The binder covers a largely helical surface of its target, a DUF7344 domain-containing protein from Haloferacales. One helix offers greasy side chains, another is rich in charged ones, and loop residues lie alongside. The binder is a nanobody of 116 residues. Every structure and binding effect described here is a computed prediction, and nothing has been measured.

Target sequence: MEQQTNSVTTSTALELLKNPCRKALLQQLILVEQQPVHLDHLIGLLPDGNSPEAQAQLKTELHHIHLPKLADADVIAYNQTDETISYRSTRKIEKLIDFIDTSL

Starting binder sequence: EVQLVESGGGLVQAGGSLRLSCAASGSIFDIFYMGWYRQAPGKQRVVVASIQSSGSISYSNSVKGRFTISRDNAKNTVYLQMNSLKPEDTAVYYCWLRVLGGRRYWGQGTQVTVSS

Predicted complex (target, then binder):
């Protein structure tokens, strides 16, 4: 059986999690049961998405900044055509979220 | 194999309180989230509350302020204190847990019925 490579380094994981929007997005992806999930659904779950204007701005930032960073690190799969996201379960990311929320 | 057993459900008058508990047993590794979903008659299962191993908590808007989730990590047990119950809270309540890095497990459910 061929071993899979490690998905993310600690340095990369910390870089991803330092941004509150990326951390909040990952927390929602960890909790949603059914994936792939549509981007508009995730935006509705995020704390900054309370108005149509805020949701549009958040969607622009996710599309151009946060989703590419998460996808480049292989933490999510982002399908731009369908605007759907799948979280790739990453033990290191989840351990770091748990540590941040406990200690900081 | 992981097993989740809920208890504490029942019939209660509107405005009353119930406390649910759910104990996880078996070969349990690195529990990350524990929580509660509910399924009202004829409806889909929806989230009620979740609690991270760190103690970080999330509630659905419909129960915020009335329900309190807590967990005992030493006993792998999650609790749901339900106060100010409404007929709309009538549902089967399901305990669940998610381990670090992926797998989710469900309990069999416990009935909560709130009469007006």

Residues are numbered sequentially along each chain, without an antibody numbering scheme. At the start, the binder's CDR1 lies over the target's Ile30 and Leu31, CDR2 meets its Asp98, Asp101 and Thr102, and CDR3 reaches its Ser89, Arg91, Glu94 and Lys95. Each mutant carries one or more swaps in the binder and is compared with the reference, the best design up to that point.

Does p.Ser54Asp reduce the binder's predicted affinity for the target? Ser54, in CDR2, rests against the target's Asp101 and Thr102. Yes, predicted affinity decreases, and the starting design remains the reference. The mutant cannot be placed reliably on the target, so its contacts are unknown. Repulsion is a plausible cause, since the swap brings a negative charge toward the target's Asp98 and Asp101.

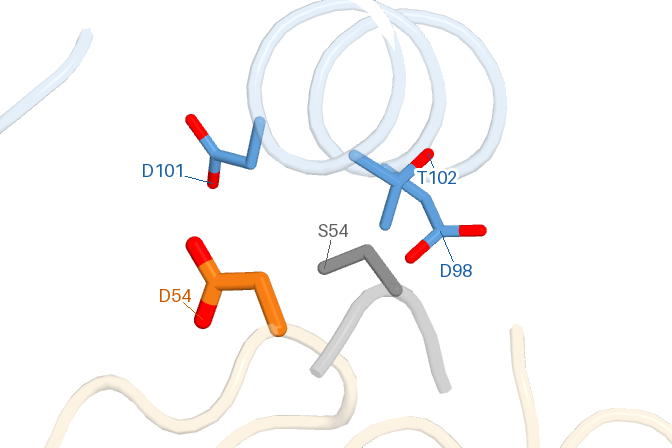
The p.Ser54Asp swap near the target's Asp98, Asp101 and Thr102, with the old side chain gray, the new one orange and target residues blue. Dashes in these pictures mark polar contacts in a single prediction; only those that persist from model to model count as bonds in the text.

Should p.Gly101Asn go into the affinity-maturation round? Gly101, in CDR3, hydrogen-bonds through its backbone to the target's Glu94. No; it is predicted to undermine binding, and it is dropped. No dependable binding geometry emerges. Glycine takes little room and allows unusual backbone angles, and the loop may need either property to bring its backbone this close.

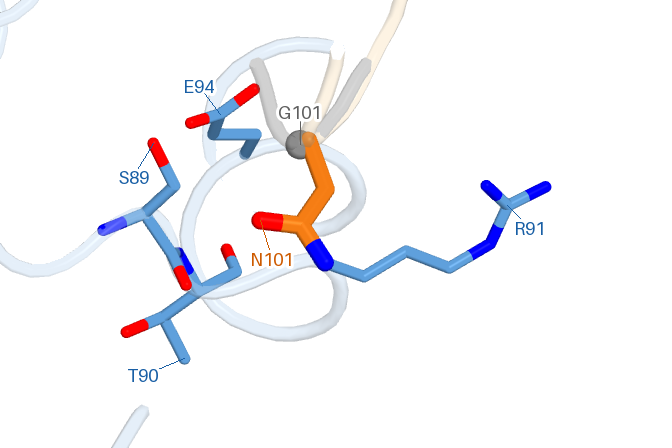
The p.Gly101Asn swap with the target's Ser89, Thr90, Arg91 and Glu94.

Is p.Gly102Gln likely to make the binder stickier toward the target? This neighboring CDR3 glycine only grazes the target's Ser89. No, predicted binding is about the same, and the reference stays. The glutamine finds no lasting partner, although the binder's Phe32 picks up the target's Ile97. There seems to be room here for a polar side chain, but little for it to do.

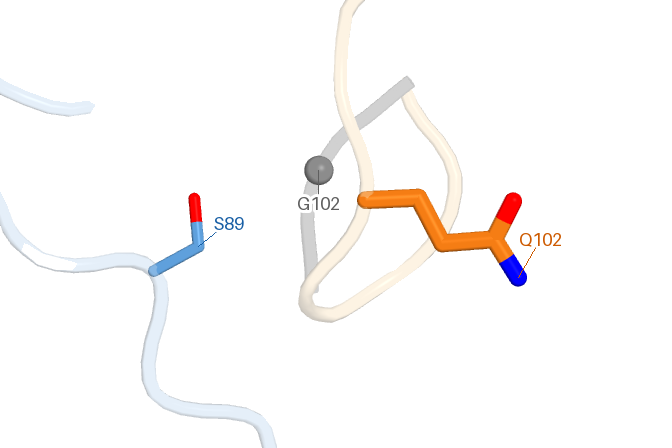
The p.Gly102Gln swap beside the target's Ser89.

Does p.Met34Ile lower predicted affinity? Met34, in CDR1, has no sustained contact with the target. No, predicted affinity increases, and this mutant becomes the reference. The isoleucine also stays clear of the target. Elsewhere, the binder's Phe32, Gln44 and Arg45 gain contact with the target's Ile97, Gln34 and Glu33, respectively, while the binder's Arg104 loses a hydrogen bond to the backbone of target Leu31. Position 34 usually faces a nanobody's core, so a stiffer, branched side chain may help indirectly by settling CDR1.

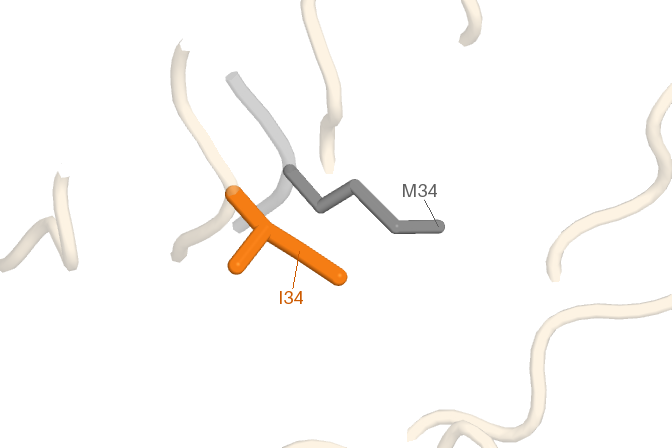
The p.Met34Ile swap, with no target residue near enough to draw.

Should p.Ser54Tyr/p.Gly102Leu be taken into affinity maturation? In the reference, Ser54 touches the target's Asp101, and Gly102 brushes its Ser89 and Glu94. No; the pair is predicted to undermine binding severely and is discarded. The model cannot settle on how this mutant sits. A tyrosine may be too large for a spot so near the target's helix, but the leucine could also be responsible.

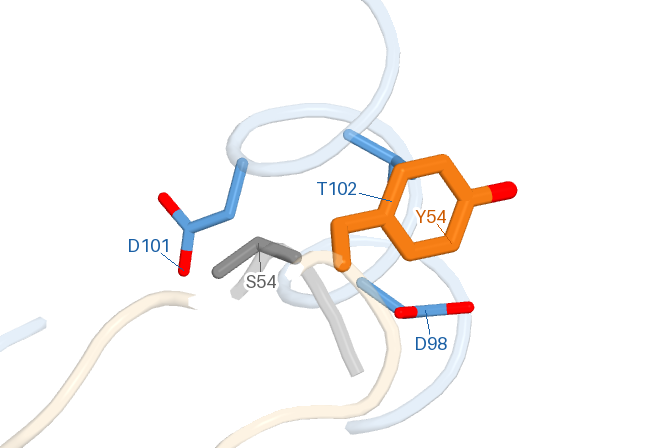
The p.Ser54Tyr swap, with the mutant laid onto the earlier design's pose, near the target's Asp98, Asp101 and Thr102.

Is p.Phe32Leu expected to make the binder stickier? The ring of Phe32, in CDR1, lies against the target's Ile30, Glu94, Ile97 and Asp98, spanning both helices. No, it is predicted to be far less sticky, and the reference holds. The mutant has no trustworthy placement. Leucine is also hydrophobic, but it is shorter and lacks a flat face, so it probably cannot fill the same space.

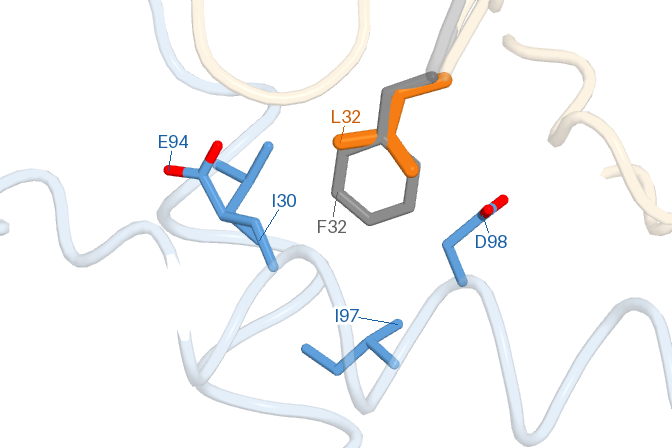
The p.Phe32Leu swap among the target's Ile30, Glu94, Ile97 and Asp98.

Does p.Leu100Phe reduce predicted affinity? Leu100, in CDR3, leans on the target's Glu94 and Lys95, and its backbone hydrogen-bonds to the target's Arg91. No, predicted affinity rises, and the swap joins p.Met34Ile in the reference. Phenylalanine keeps those interactions and also lies against the target's Arg91 and Asp98. The binder's Asp30 gains a salt bridge to target Lys95, and its Ser54 a backbone hydrogen bond to target Asp98, though some other contacts fade, including that of binder Phe32 with Asp98. Long charged side chains have nonpolar stems, which a broad ring probably covers better than leucine does.

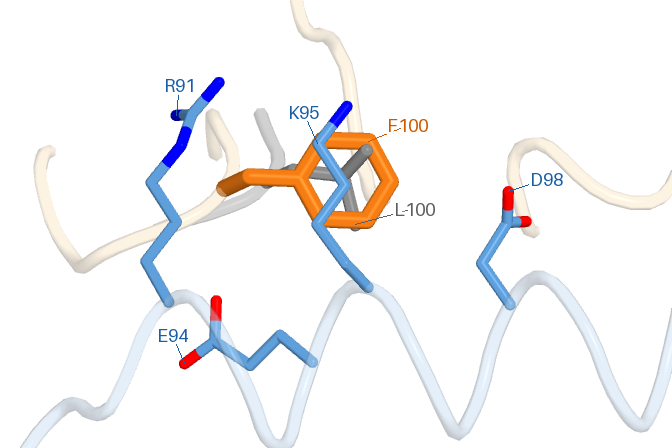
The p.Leu100Phe swap with the target's Arg91, Glu94, Lys95 and Asp98.

Does p.Phe32Trp/p.Tyr33Asn belong in the affinity-maturation round? In CDR1, Phe32 now contacts the target's Ile30, Glu94 and Ile97, while Tyr33 covers its Ile30 and Leu31. No; predicted binding falls sharply, and the pair is left out. The arrangement of the complex becomes uncertain. Tryptophan may overfill the space between the helices, and asparagine may leave the greasy patch uncovered, but the two effects cannot be separated.

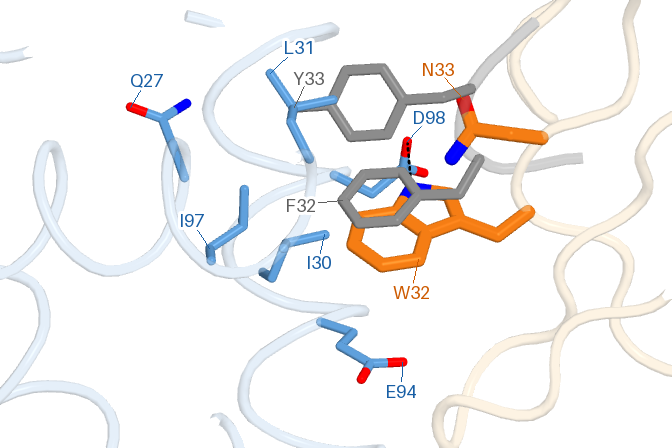
The p.Phe32Trp/p.Tyr33Asn swaps with the target's Gln27, Ile30, Leu31, Glu94, Ile97 and Asp98.

Is p.Tyr33Arg/p.Arg104Lys likely to give a stickier binder? Tyr33 covers the target's Ile30 and Leu31, and Arg104, in CDR3, hydrogen-bonds to the backbone of its Ile30 and Val32. No, it is predicted to be less sticky, so the reference is unchanged. Of the two greasy target residues, the new Arg33 touches only Leu31. The new Lys104 trades the backbone bonds for a salt bridge with target Glu33, which the binder's Arg45 stops contacting. Poorer cover of the greasy patch may matter, and the salt bridge seems merely to replace another, though neither swap is tested alone.

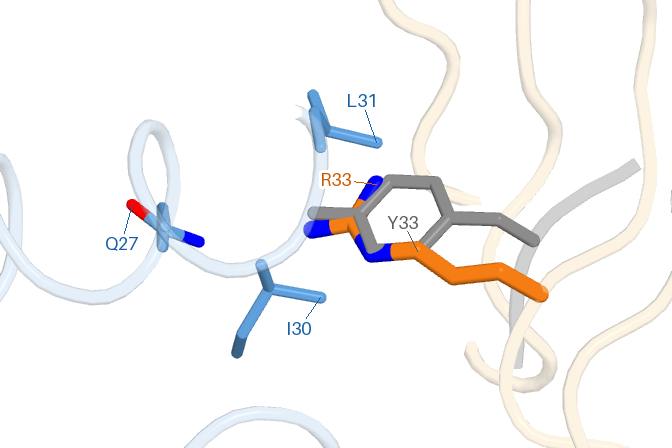
The p.Tyr33Arg swap beside the target's Gln27, Ile30 and Leu31.

Does p.Arg98Lys/p.Gly102Gln weaken predicted affinity? Arg98, in CDR3, rests on the target's Ile30, hydrogen-bonds to its Ser89 and forms a salt bridge with its Glu94; Gly102 skims the target's Ser89 and Glu94. No, predicted affinity holds roughly steady, and the reference is retained. Lysine reproduces the arginine's interactions, and Gln102 makes a backbone hydrogen bond to target Ser89. Since the glutamine alone made little difference earlier, a long, positively charged side chain of either kind appears to serve at position 98.

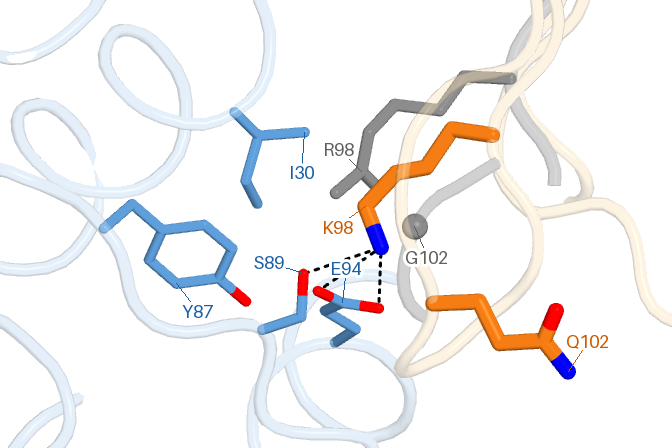
The p.Arg98Lys/p.Gly102Gln swaps with the target's Ile30, Tyr87, Ser89 and Glu94.

Should p.Ser50Leu go into the affinity-maturation round? Ser50, in CDR2, only just reaches the target's Leu31. Yes; it is predicted to boost binding and is added to the reference. The leucine settles against target Leu31, probably burying nonpolar surface that serine is too short and polar to cover. The binder's Tyr33 takes over a hydrogen bond to target Gln27 from the binder's Gln52, which now bonds to target Asp98. Binder Phe32 regains contact with Asp98, while binder Arg104 loses its bond to the backbone of target Ile30.

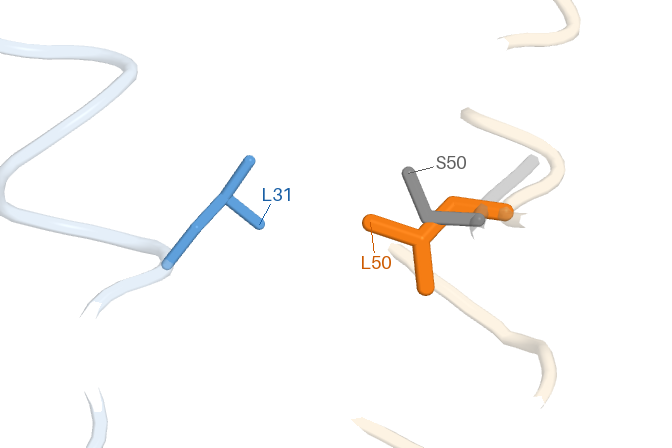
The p.Ser50Leu swap next to the target's Leu31.

Is p.Gly102Asn expected to make the binder stickier? Gly102 still has only glancing contact with the target's Ser89 and Glu94. No, predicted binding is essentially unchanged, and the glycine stays. Asparagine rests against target Ser89, while the binder's Phe32 loses touch with target Ile97. As with glutamine, an amide seems to be accommodated at this edge without a net benefit.

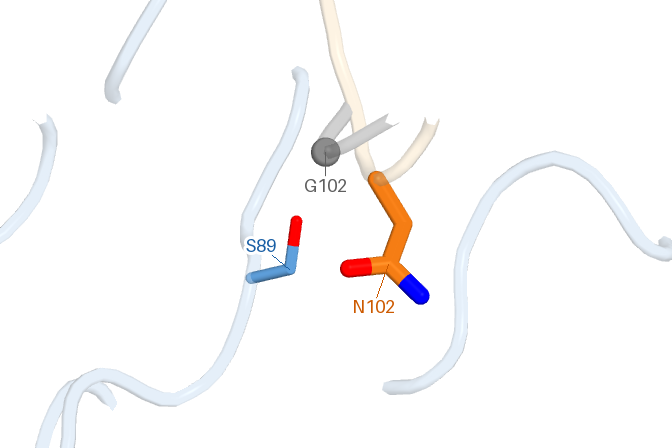
The p.Gly102Asn swap beside the target's Ser89.

Does p.Val99Thr/p.Arg104Ser reduce predicted affinity? Both sit in CDR3, where Val99 grazes the target's Glu94 and Arg104 now only brushes its Val32 and Glu33. No, predicted affinity increases, and both swaps enter the reference. Threonine touches target Glu94 as lightly as valine does, and serine makes no lasting contact, so the contacts do not explain the gain. A change in the loop's preferred shape is possible, but neither swap can be credited individually.

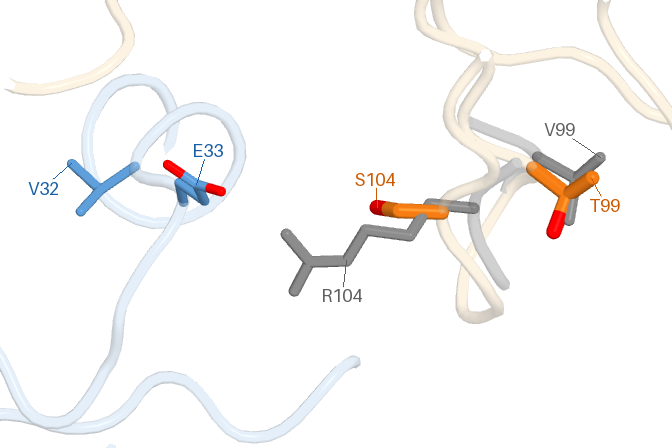
The p.Val99Thr/p.Arg104Ser swaps with the target's Val32 and Glu33.

Should p.Leu50Gln/p.Arg98Gly be included in affinity maturation? Leu50 lies against the target's Leu31, and Arg98 engages its Ile30, Ser89 and Glu94. No; the pair is predicted to undermine binding greatly and is set aside. Glutamine still reaches target Leu31, but glycine keeps none of the arginine's contacts. The binder's Phe32 also loses target Asp98, and its Tyr33 loses target Gln27, although its Gln44 engages target Gln34. Emptying position 98 is a likely cause, and a polar group against the target's leucine may contribute.

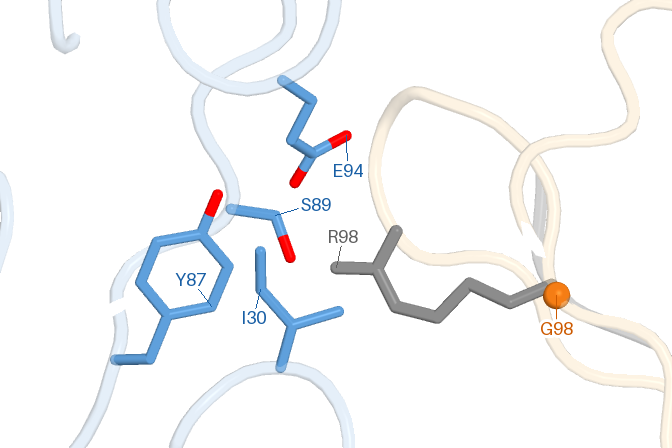
The p.Arg98Gly swap with the target's Ile30, Tyr87, Ser89 and Glu94.

Is p.Arg98Tyr/p.Phe100Tyr likely to make the binder stickier? Arg98 holds the target's Ile30, Ser89 and Glu94, while Phe100 spreads over its Arg91, Glu94, Lys95 and Asp98, with a backbone bond to Arg91. No, it is predicted to be less sticky, and the reference stands. Tyr98 keeps contact with target Ile30 and hydrogen-bonds to Glu94, but the salt bridge and the Ser89 bond disappear. Tyr100 hydrogen-bonds to target Asp98 but lacks the backbone bond to Arg91, and the binder's Asp30 loses its salt bridge with target Lys95. The new hydroxyl bonds apparently do not repay these losses, with each swap's share unknown.

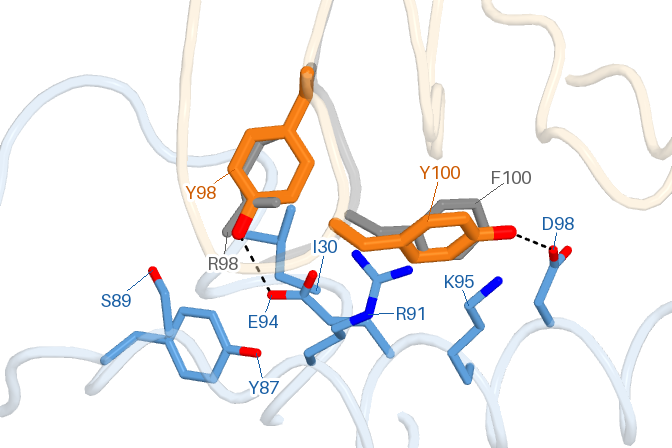
The p.Arg98Tyr/p.Phe100Tyr swaps with the target's Ile30, Tyr87, Ser89, Arg91, Glu94, Lys95 and Asp98.

Does p.Gln52Asn/p.Gly102His lower predicted affinity? Gln52, in CDR2, hydrogen-bonds to the target's Asp98 and Asp101, and Gly102 skims its Ser89 and Glu94. Yes, predicted affinity drops steeply, and neither swap is kept. Asn52 hardly reaches the aspartates, while His102 rests on target Ser89. The binder's Phe32, Tyr33 and Ser54 lose interactions with the target's Ile97, Gln27 and Asp98, respectively. Asparagine is one carbon shorter than glutamine and probably too short for these hydrogen bonds, though the histidine cannot be ruled out.

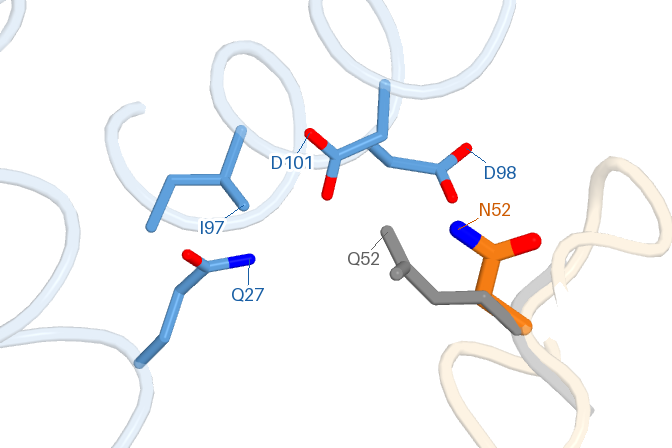
The p.Gln52Asn swap with the target's Gln27, Ile97, Asp98 and Asp101.

Should p.Phe29Ser go into the affinity-maturation round? Phe29, in CDR1, makes no persistent contact with the target. It is optional; predicted binding is about the same, and the reference keeps its phenylalanine. Serine makes no persistent contact either, suggesting that this side chain contributes little to the interface.

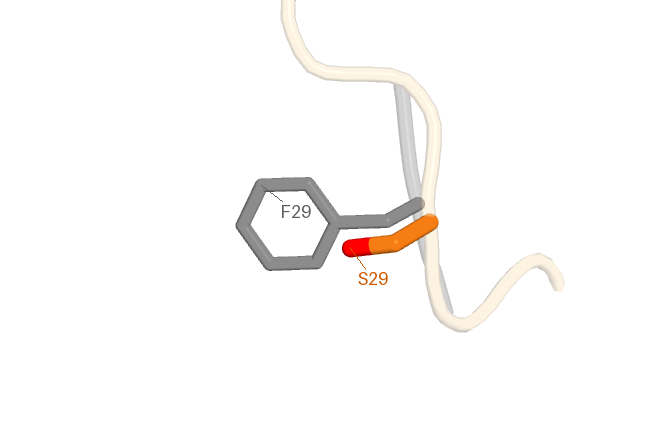
The p.Phe29Ser swap, with no target residue near enough to draw.

The best design overall is p.Met34Ile/p.Ser50Leu/p.Val99Thr/p.Leu100Phe/p.Arg104Ser. Its interface is modelled with confidence, and it is predicted to bind far better than the starting design.

Final binder sequence: EVQLVESGGGLVQAGGSLRLSCAASGSIFDIFYIGWYRQAPGKQRVVVALIQSSGSISYSNSVKGRFTISRDNAKNTVYLQMNSLKPEDTAVYYCWLRTFGGRSYWGQGTQVTVSS

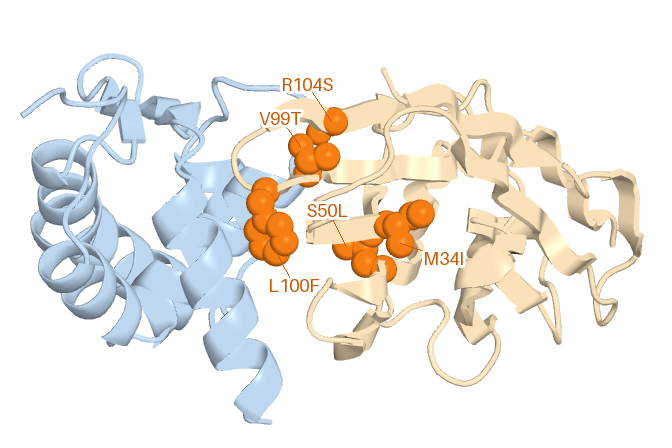
The whole final complex, with the target pale blue, the binder pale orange and the side chains that differ from the start as orange spheres.

The predictions favor a binder that covers the target's Ile30, Leu31 and Ile97 with well-fitted hydrophobic side chains: phenylalanine at binder position 32, tyrosine at 33 and leucine at 50. Along the target's charged helix, they favor phenylalanine at binder position 100, arginine or lysine at 98 to pair with Glu94, and the reach of glutamine at 52 toward Asp98 and Asp101. The binder's Asp30 and Arg45 add salt bridges, the first with target Arg91 and Lys95 and the second with target Glu33. Small residues suit the close approaches, with serine at binder position 54 and glycine at 101. With little or no direct contact, the binder's Ile34 and its Thr99 and Ser104 pair are also favored.

The predictions argue against a negative charge at binder position 54, leucine at 32 and asparagine at 101. With less certainty, because the swaps come in pairs, they also discourage bulk at 54, a shorter side chain at 52, and giving up the ring at 33 or the positive charge at 98.